A glutamate sits at the end of a helix on our target, with a glutamine on one side and an aspartate on the other, and arginines from an antibody reach toward it. The target is a bacterial protein of the YdeI/OmpD-associated family, possibly a single domain of it, and the binder is an antibody Fv, which we follow through a ranked series of variants. All the interfaces are computer models, and the effects on binding are predicted from them, not measured.

Here is the target: MRKKSVLTLPTNLRNVLIQEDVLAAYEARPFYQRNDYIQWIAGAKRVETANKRIAQMVEELRSGNIYMNMAYNRGKD

And here is the starting Fv: VH: EVQLVESGAEVKKPGSSVKVSCKASGGTSNNYSISWVRQAPGQGLEWMGRIRVIYDIKRYAQKFQGRVTITADESTSTAYMELSSLRSEDTAVYYCARRDLDTDSSEKEYWGQGTTVTVSS VL: QSALTQPASVSGSLGQSVTISCTGTSSDLARLRLVSWYQQHPGKAPNLMIYDSTRASGVSNRFSGSKSGNTASLTISGLQAEDEADYYCSSMLGGGIRVFGGGTKLTVL

Predicted structure:
């Protein structure tokens, strides 16, 4: 049984990932990366920051091998 | 209900550029995409590219990469498509199309009236 | 166009059904994704009919879309005179880029 839950993609973010053809790439990420993306975007205090984080998430998922500066050298990777 | 009004018809010489505008009115969402689609006389639809406006995510069809630039100005609710190095084959009607990204089940897409661009040699 | 093949024309009589096919011919289109169908009357902008097998808002239930593998289909039942138009499919090509099919002229007899 899983000890922590996978956060649900907000509907508007899920639609962006579908339309950018990166939803499969997102679902292939480890769940800690998936949760971190959701929390990172939700933690933005300004809308323009949240939008920039969404754009960065999309480009990292497109490139396939990049996880945000906070995850590259974490012990879980 | 969103309405899209495009800029007026243009006649251009080969080698020049054209910039078509697409102004929206009546929209309730600030989270939307604008796509550009052209149609040469008697021909089919051709997808050129798209911008997701608040994210500034741009995608271009490979055929137009390097010649097309798509931008948006949120303060005026206007998107732009600029096509450079025009040739006679670029003679077409240029459409803008808008989809709102905020709604789960809204299968609405709004289209401009089209802008005729004629490239005379 | 790299890859979505449609028949150039189809016809049907009033009240009948027709099906318009849309077939991907490249590896990028081996499984069609986010297939859309558009109707275009002469001199008018295209109108979205189907997005990802779901009817667009306000579109009659006489229109339905399906897909399997590299092929999508638009079926129009109970043909009416106003259904006479050009029909285009569109699919995701990859990376958020889309492509249109070549178009099909539907004639209602």
């Amino acid at each position: 049984m899983r000890k922590k839950s996978v956060l649900t993609l907000p509907t508007n973010l899920r639609n962006v990932l579908i339309q950018e053809d990166v939803l499969a790439a997102y679902e292939a990420r480890p769940f800690y990366q998936r949760n971190d993306y959701i929390q990172w975007i939700a933690g933005a205090k300004r809308v323009e920051t949240a939008n920039k984080r969404i754009a960065q998430m999309v480009e990292e998922l497109r490139s396939g091998n990049i996880y945000m500066n906070m995850a590259y050298n974490r012990g879980k990777d | 209900e969103v309405q899209l009004v495009e800029s007026g018809a243009e006649v251009k010489k080969p080698g020049s550029s054209v910039k078509v505008s697409c102004k929206a009115s009546g929209g309730t969402s600030n989270n939307y995409s604008i796509s550009w689609v052209r149609q040469a006389p008697g021909q089919g639809l051709e997808w050129m590219g798209r911008i997701r406006v608040i994210y500034d995510i741009k995608r271009y069809a490979q055929k137009f990469q390097g010649r097309v630039t798509i931008t948006a100005d949120e303060s005026t609710s206007t998107a732009y498509m600029e096509l450079s190095s025009l040739r006679s084959e670029d003679t077409a009607v240029y459409y803008c199309a808008r989809r709102d990204l905020d709604t789960d089940s809204s299968e609405k897409e709004y289209w401009g009236q089209g802008t005729t661009v004629t490239v005379s040699s | 166009q790299s890859a979505l093949t449609q028949p150039a024309s189809v016809s049907g009589s009033l009240g009948q059904s027709v099906t318009i096919s849309c077939t991907g011919t490249s590896s990028d289109l081996a499984r069609l994704r986010l297939v859309s169908w558009y109707q275009q009357h002469p001199g008018k902008a295209p109108n979205l009919m189907i997005y990802d097998s779901t009817r667009a808002s306000g579109v009659s239930n006489r229109f339905s879309g399906s897909k399997s593998g590299n092929t999508a289909s638009l079926t129009i039942s109970g043909l009416q005179a106003e259904d006479e138009a050009d029909y285009y499919c569109s699919s995701m090509l990859g990376g958020g880029i889309r492509v249109f099919g070549g178009g099909t002229k539907l004639t209602v007899l």

Numbering runs sequentially along each chain, not by an antibody scheme. Binder residues are labelled heavy or light, and all others belong to the target.

Our glutamate is E20, and it forms salt bridges with heavy R50, R52 and R59 in CDR-H2. The same loop lays heavy I54, Y55 and I57 against the target's helices. Next door, target D21 pairs with light R33 and touches light M92. Each design is built on, and compared with, the best so far, which I call the working design.

We begin with heavy I54K, which is expected to be a much weaker binder. The isoleucine rests against target N51, and with lysine there the Fv has no reliable placement. A compact, nonpolar side chain probably suits this helix surface better than a long, charged one.

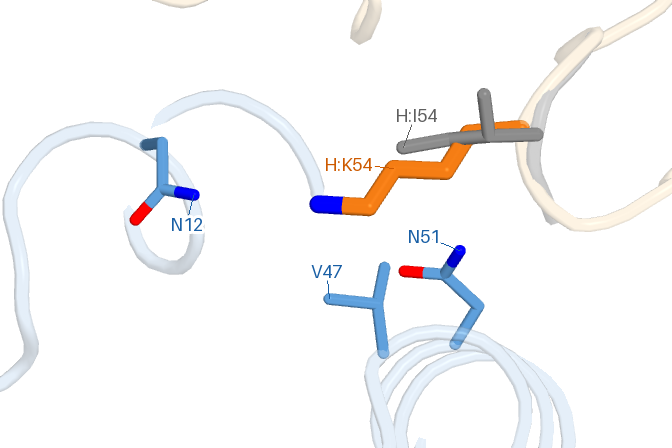
Heavy I54K is overlaid on the earlier pose, with the old side chain gray, the new one orange, and target N12, V47 and N51 blue. Only one of the repeated predictions is pictured each time, with dashes for its possible hydrogen bonds; some don't hold up in repeat predictions, and the text doesn't count them.

Next comes heavy D104L + light G95H, and again we expect a far weaker binder. Heavy D104 grazes target T11, while light G95 lies just within reach of target E20, D21 and R62. The variant has no dependable pose. Histidine may crowd the target where glycine fits, but either replacement could be responsible.

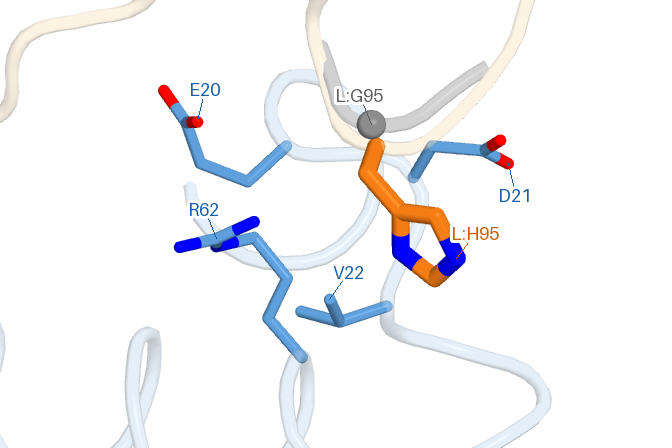
Light G95H is shown with target E20, D21, V22 and R62.

What about heavy D104G alone? It is expected to bind about as well as the working design, which stays as it is. The faint contact with target T11 disappears at no apparent cost, so losing the aspartate seems unlikely to explain the previous result, although adding leucine still might.

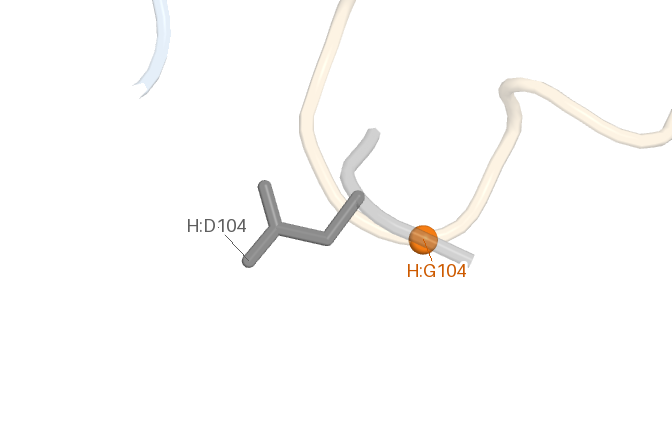
Heavy D104G is shown with the old binder laid onto the new pose and no target residue close enough to draw.

Heavy Y55R gives what is predicted to be a much weaker binder. The tyrosine lies across target V16, N51 and I54, whereas the arginine variant finds no convincing position. A flat ring can cover this partly hydrophobic patch, where a charge is presumably costly to bury.

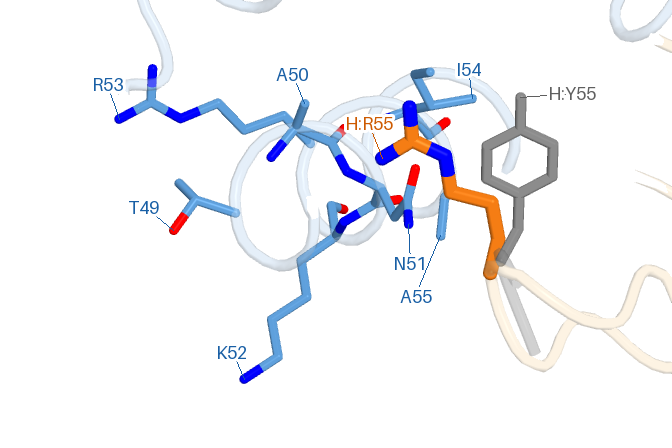
Heavy Y55R is overlaid on the earlier pose beside target residues T49 through A55.

With light G94S, in CDR-L3, we expect a stronger binder. Glycine and serine both only brush target D21, so the contacts don't explain the gain. Serine allows fewer backbone shapes and may steady the loop. This becomes the working design.

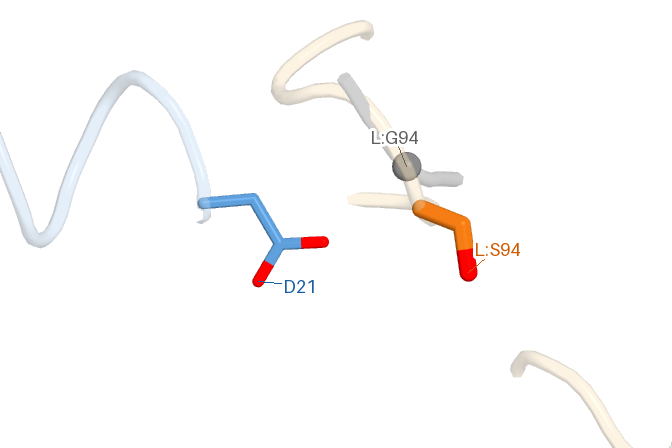
Light G94S is shown next to target D21.

Light R31H leaves the expected binding essentially unchanged. Neither side chain keeps up any contact with the target from this CDR-L1 position, which fits the outcome. We keep the arginine.

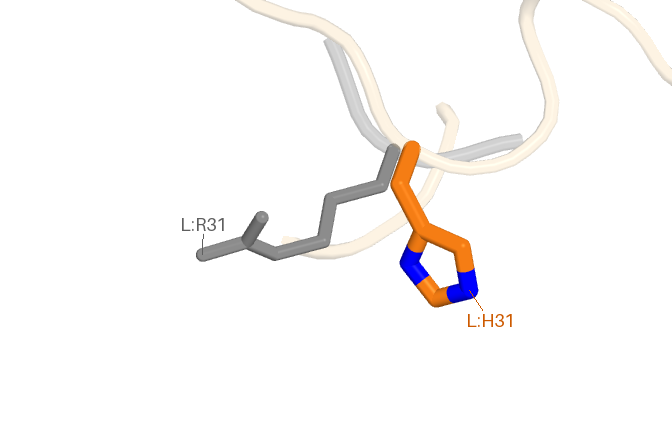
Light R31H is shown with no target residue near enough to draw.

Now take heavy I57F + light L34K, expected to be a weaker binder. The phenylalanine keeps the isoleucine's contacts with target A55 and V58 and adds E20. But where light L34 nestles against target I18 and Q19, lysine hardly reaches I18. Heavy R52 also lets go of target E20, and light M92 of target Q19. Poorer nonpolar packing at I18 is one plausible cause, though we can't separate the replacements.

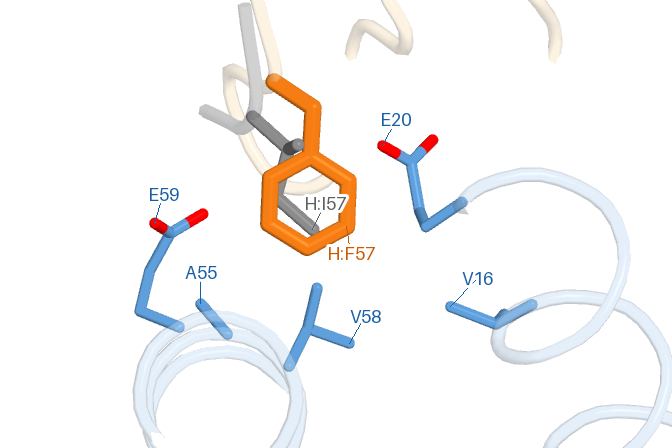
Heavy I57F is shown among target V16, E20, A55, V58 and E59.

For heavy D102Q + light R33N, the prediction is a far weaker binder. Heavy D102 only skims target N12, while light R33 makes the salt bridge to target D21. The variant has no trustworthy pose. Asparagine is short and neutral, so I suspect the missing charge pair, without being able to rule out the heavy replacement.

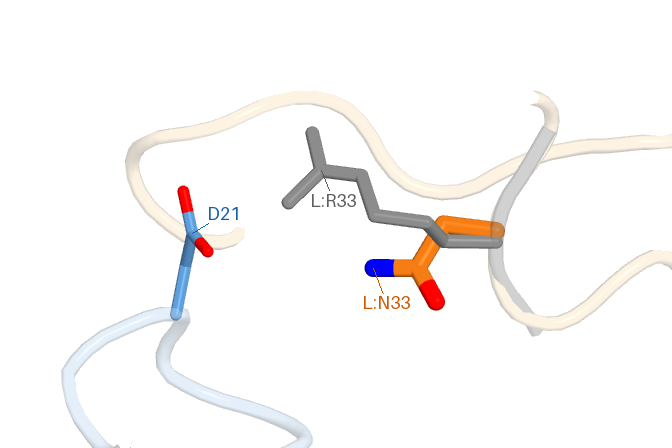
Light R33N is overlaid on the earlier pose beside target D21.

Heavy N31D + heavy E107P is expected to be a stronger binder. Neither position holds a steady contact with the target, before or after. Elsewhere, heavy I57 trades target A55 for E20, and heavy R52 loses its packing against target Q19 and E20 while keeping its polar bonds. The contacts offer no clear explanation; perhaps proline stiffens CDR-H3. Both replacements join the working design.

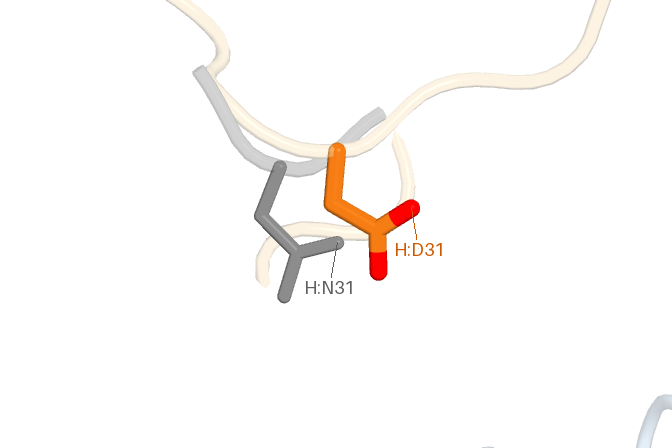
Heavy N31D is shown with no target residue within drawing range.

Light M92H + light S94G should, by prediction, be a much weaker binder. The methionine leans on target D21, the serine lightly touches it, and without them no reliable pose emerges. This design undoes the helpful serine and also swaps a flexible side chain for a polar ring, so both may contribute.

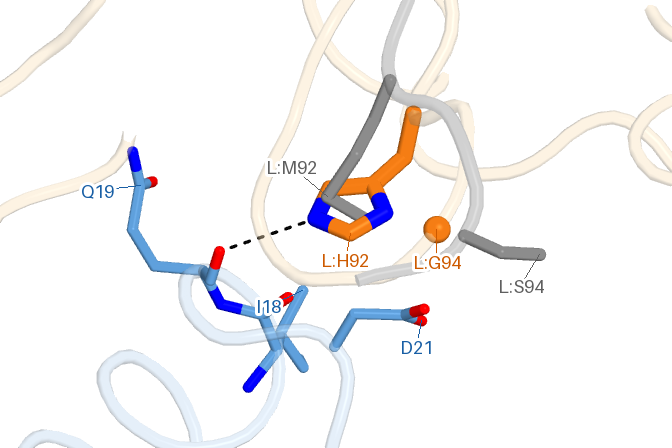
Light M92H + light S94G is shown with target I18, Q19 and D21.

From heavy I57V + light Y51L we also expect a far weaker binder. Heavy I57 now sits against target E20 and V58, and light Y51, a framework residue, grazes target Q19. The variant cannot be placed with confidence. Valine may be too short to fill the space, or the tyrosine may support the neighbouring loops.

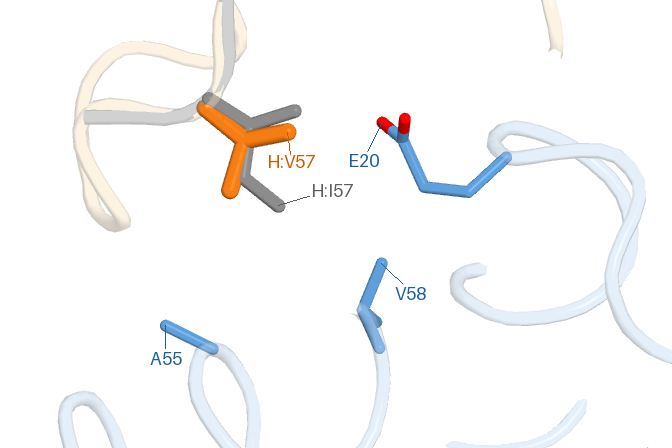
Heavy I57V is shown with target E20, A55 and V58.

The design heavy T103E + light L34D is expected to be a weaker binder. Heavy position 103 has no lasting contact in either form. Light L34 lies against target I18 and Q19, but the aspartate, in a different pose, meets target D21, V22 and A24 and hydrogen-bonds to the backbone of L23, A24 and A25. Those new bonds apparently don't make up for leaving the original arrangement.

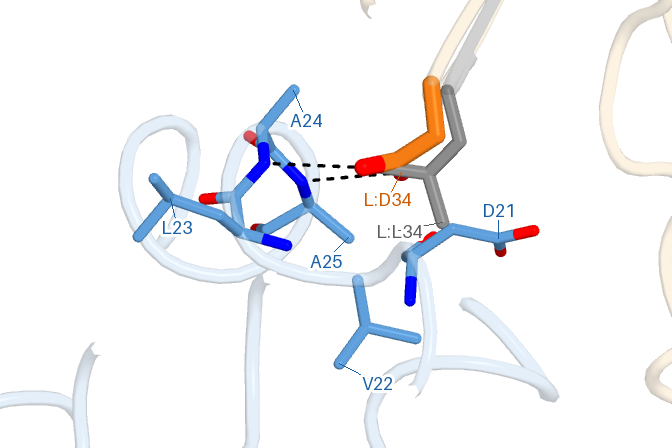
Light L34D is shown with target D21 through A25, the old binder laid onto the new pose.

Make the replacement light G95P, and the expectation is a much weaker binder. In the working design, this glycine's backbone now hydrogen-bonds to target D21 and R62. With proline, no credible pose remains. Proline lacks an amide hydrogen and restricts the backbone, so it probably cannot make the close approach that glycine allows.

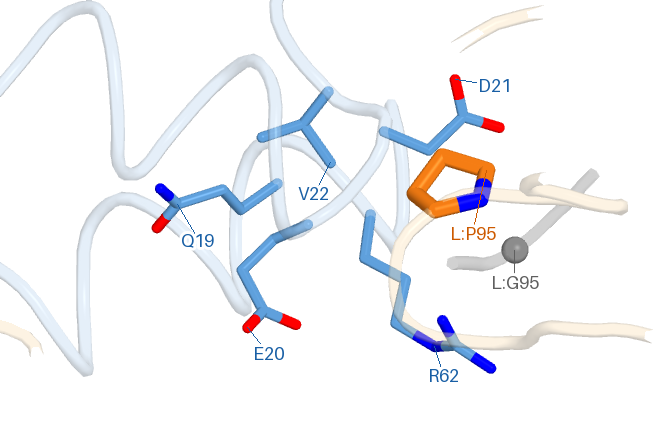
Light G95P is overlaid on the earlier pose with target Q19, E20, D21, V22 and R62.

Light R33N + light G96Y is predicted to be a far weaker binder. It removes the salt bridge to target D21 and puts a large ring where glycine skirts target Q19, E20 and D21. The resulting pose is uncertain. Both designs containing light R33N fare badly, but neither isolates it, and here crowding could matter too.

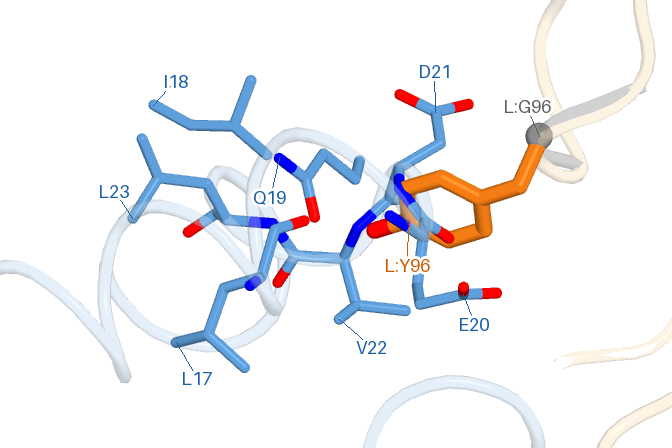
Light G96Y is overlaid on the earlier pose beside target L17 through L23.

With heavy Y55V + light G95Y, we expect a much weaker binder. The pose shifts. Heavy V55 still touches target N51 and I54 but no longer V16 or A55. Light Y95 keeps the backbone bond to target D21 and presses against V22 and R62, while the bond to R62 is lost. One side chain may be too small for its patch, and the other too large.

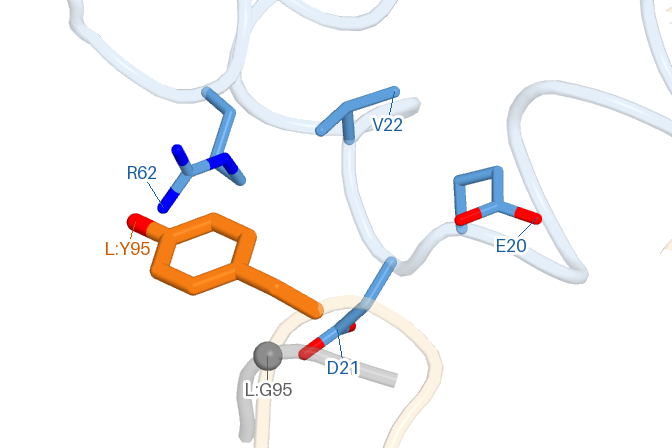
Light G95Y is shown with target E20, D21, V22 and R62.

Heavy R52A + light I97L is expected to be a much stronger binder. The arginine's hydrogen bond to target Q19 and salt bridge to E20 both go, and alanine scarcely reaches Q19. In exchange, heavy S33 hydrogen-bonds to target Q19, heavy R50 settles against it, and heavy D31 hydrogen-bonds to target N12. Removing a bulky arginine from a positively charged cluster may let its neighbours fit better. Light position 97 makes no steady contact either way, but could help indirectly. We keep both replacements.

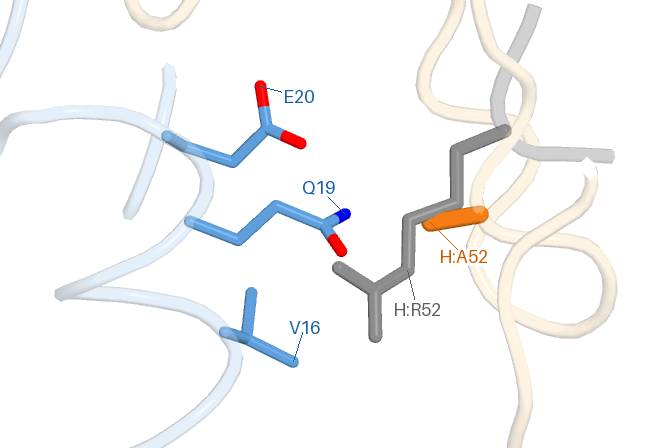
Heavy R52A is shown with target V16, Q19 and E20.

That gives us the best of the series, heavy N31D + R52A + E107P with light G94S + I97L. It is expected to be a much stronger binder than the start, and its interface is modelled with confidence.

Here is its sequence: VH: EVQLVESGAEVKKPGSSVKVSCKASGGTSNDYSISWVRQAPGQGLEWMGRIAVIYDIKRYAQKFQGRVTITADESTSTAYMELSSLRSEDTAVYYCARRDLDTDSSPKEYWGQGTTVTVSS VL: QSALTQPASVSGSLGQSVTISCTGTSSDLARLRLVSWYQQHPGKAPNLMIYDSTRASGVSNRFSGSKSGNTASLTISGLQAEDEADYYCSSMLSGGLRVFGGGTKLTVL

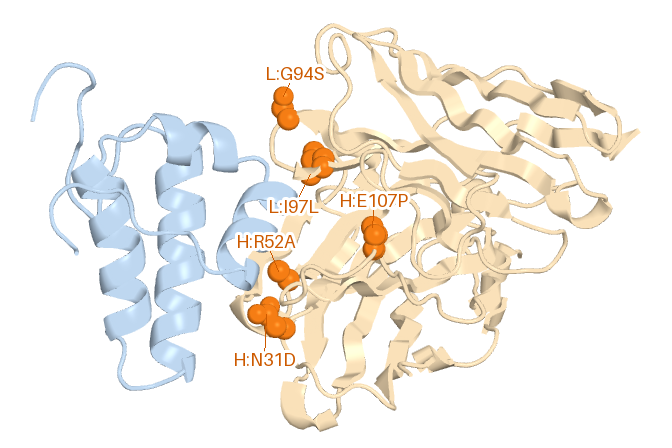
The whole final complex is shown with the target pale blue, the binder pale orange, and the side chains that differ from the start as orange spheres.

So what does this target want? The predictions favor positive partners for its acidic residues: heavy R50 and R59 at target E20, heavy R59 also at target E59, and light R33 at target D21. On the helices they favor nonpolar and aromatic side chains, with heavy I54, Y55 and I57 covering target V16, N51, I54, A55 and V58, and light L34 on target I18. Around target D21 they favor light M92, light S94 and a glycine at light 95. Hydrogen bonds complete the site, from heavy D31 and S33 to target N12 and Q19, and from CDR-H3 to target N15 and T11, though heavy D104 looks dispensable in the starting design.

They disfavor positive charge at heavy 54 and 55, and proline at light 95. Paired replacements also warn, less directly, against charging light 34, losing light R33, or adding bulk at light 95 and 96. And not every salt bridge needs keeping: the best predicted binder has a small side chain at heavy 52, alongside leucine at light 97, and lets the neighbouring residues hold target Q19 and E20.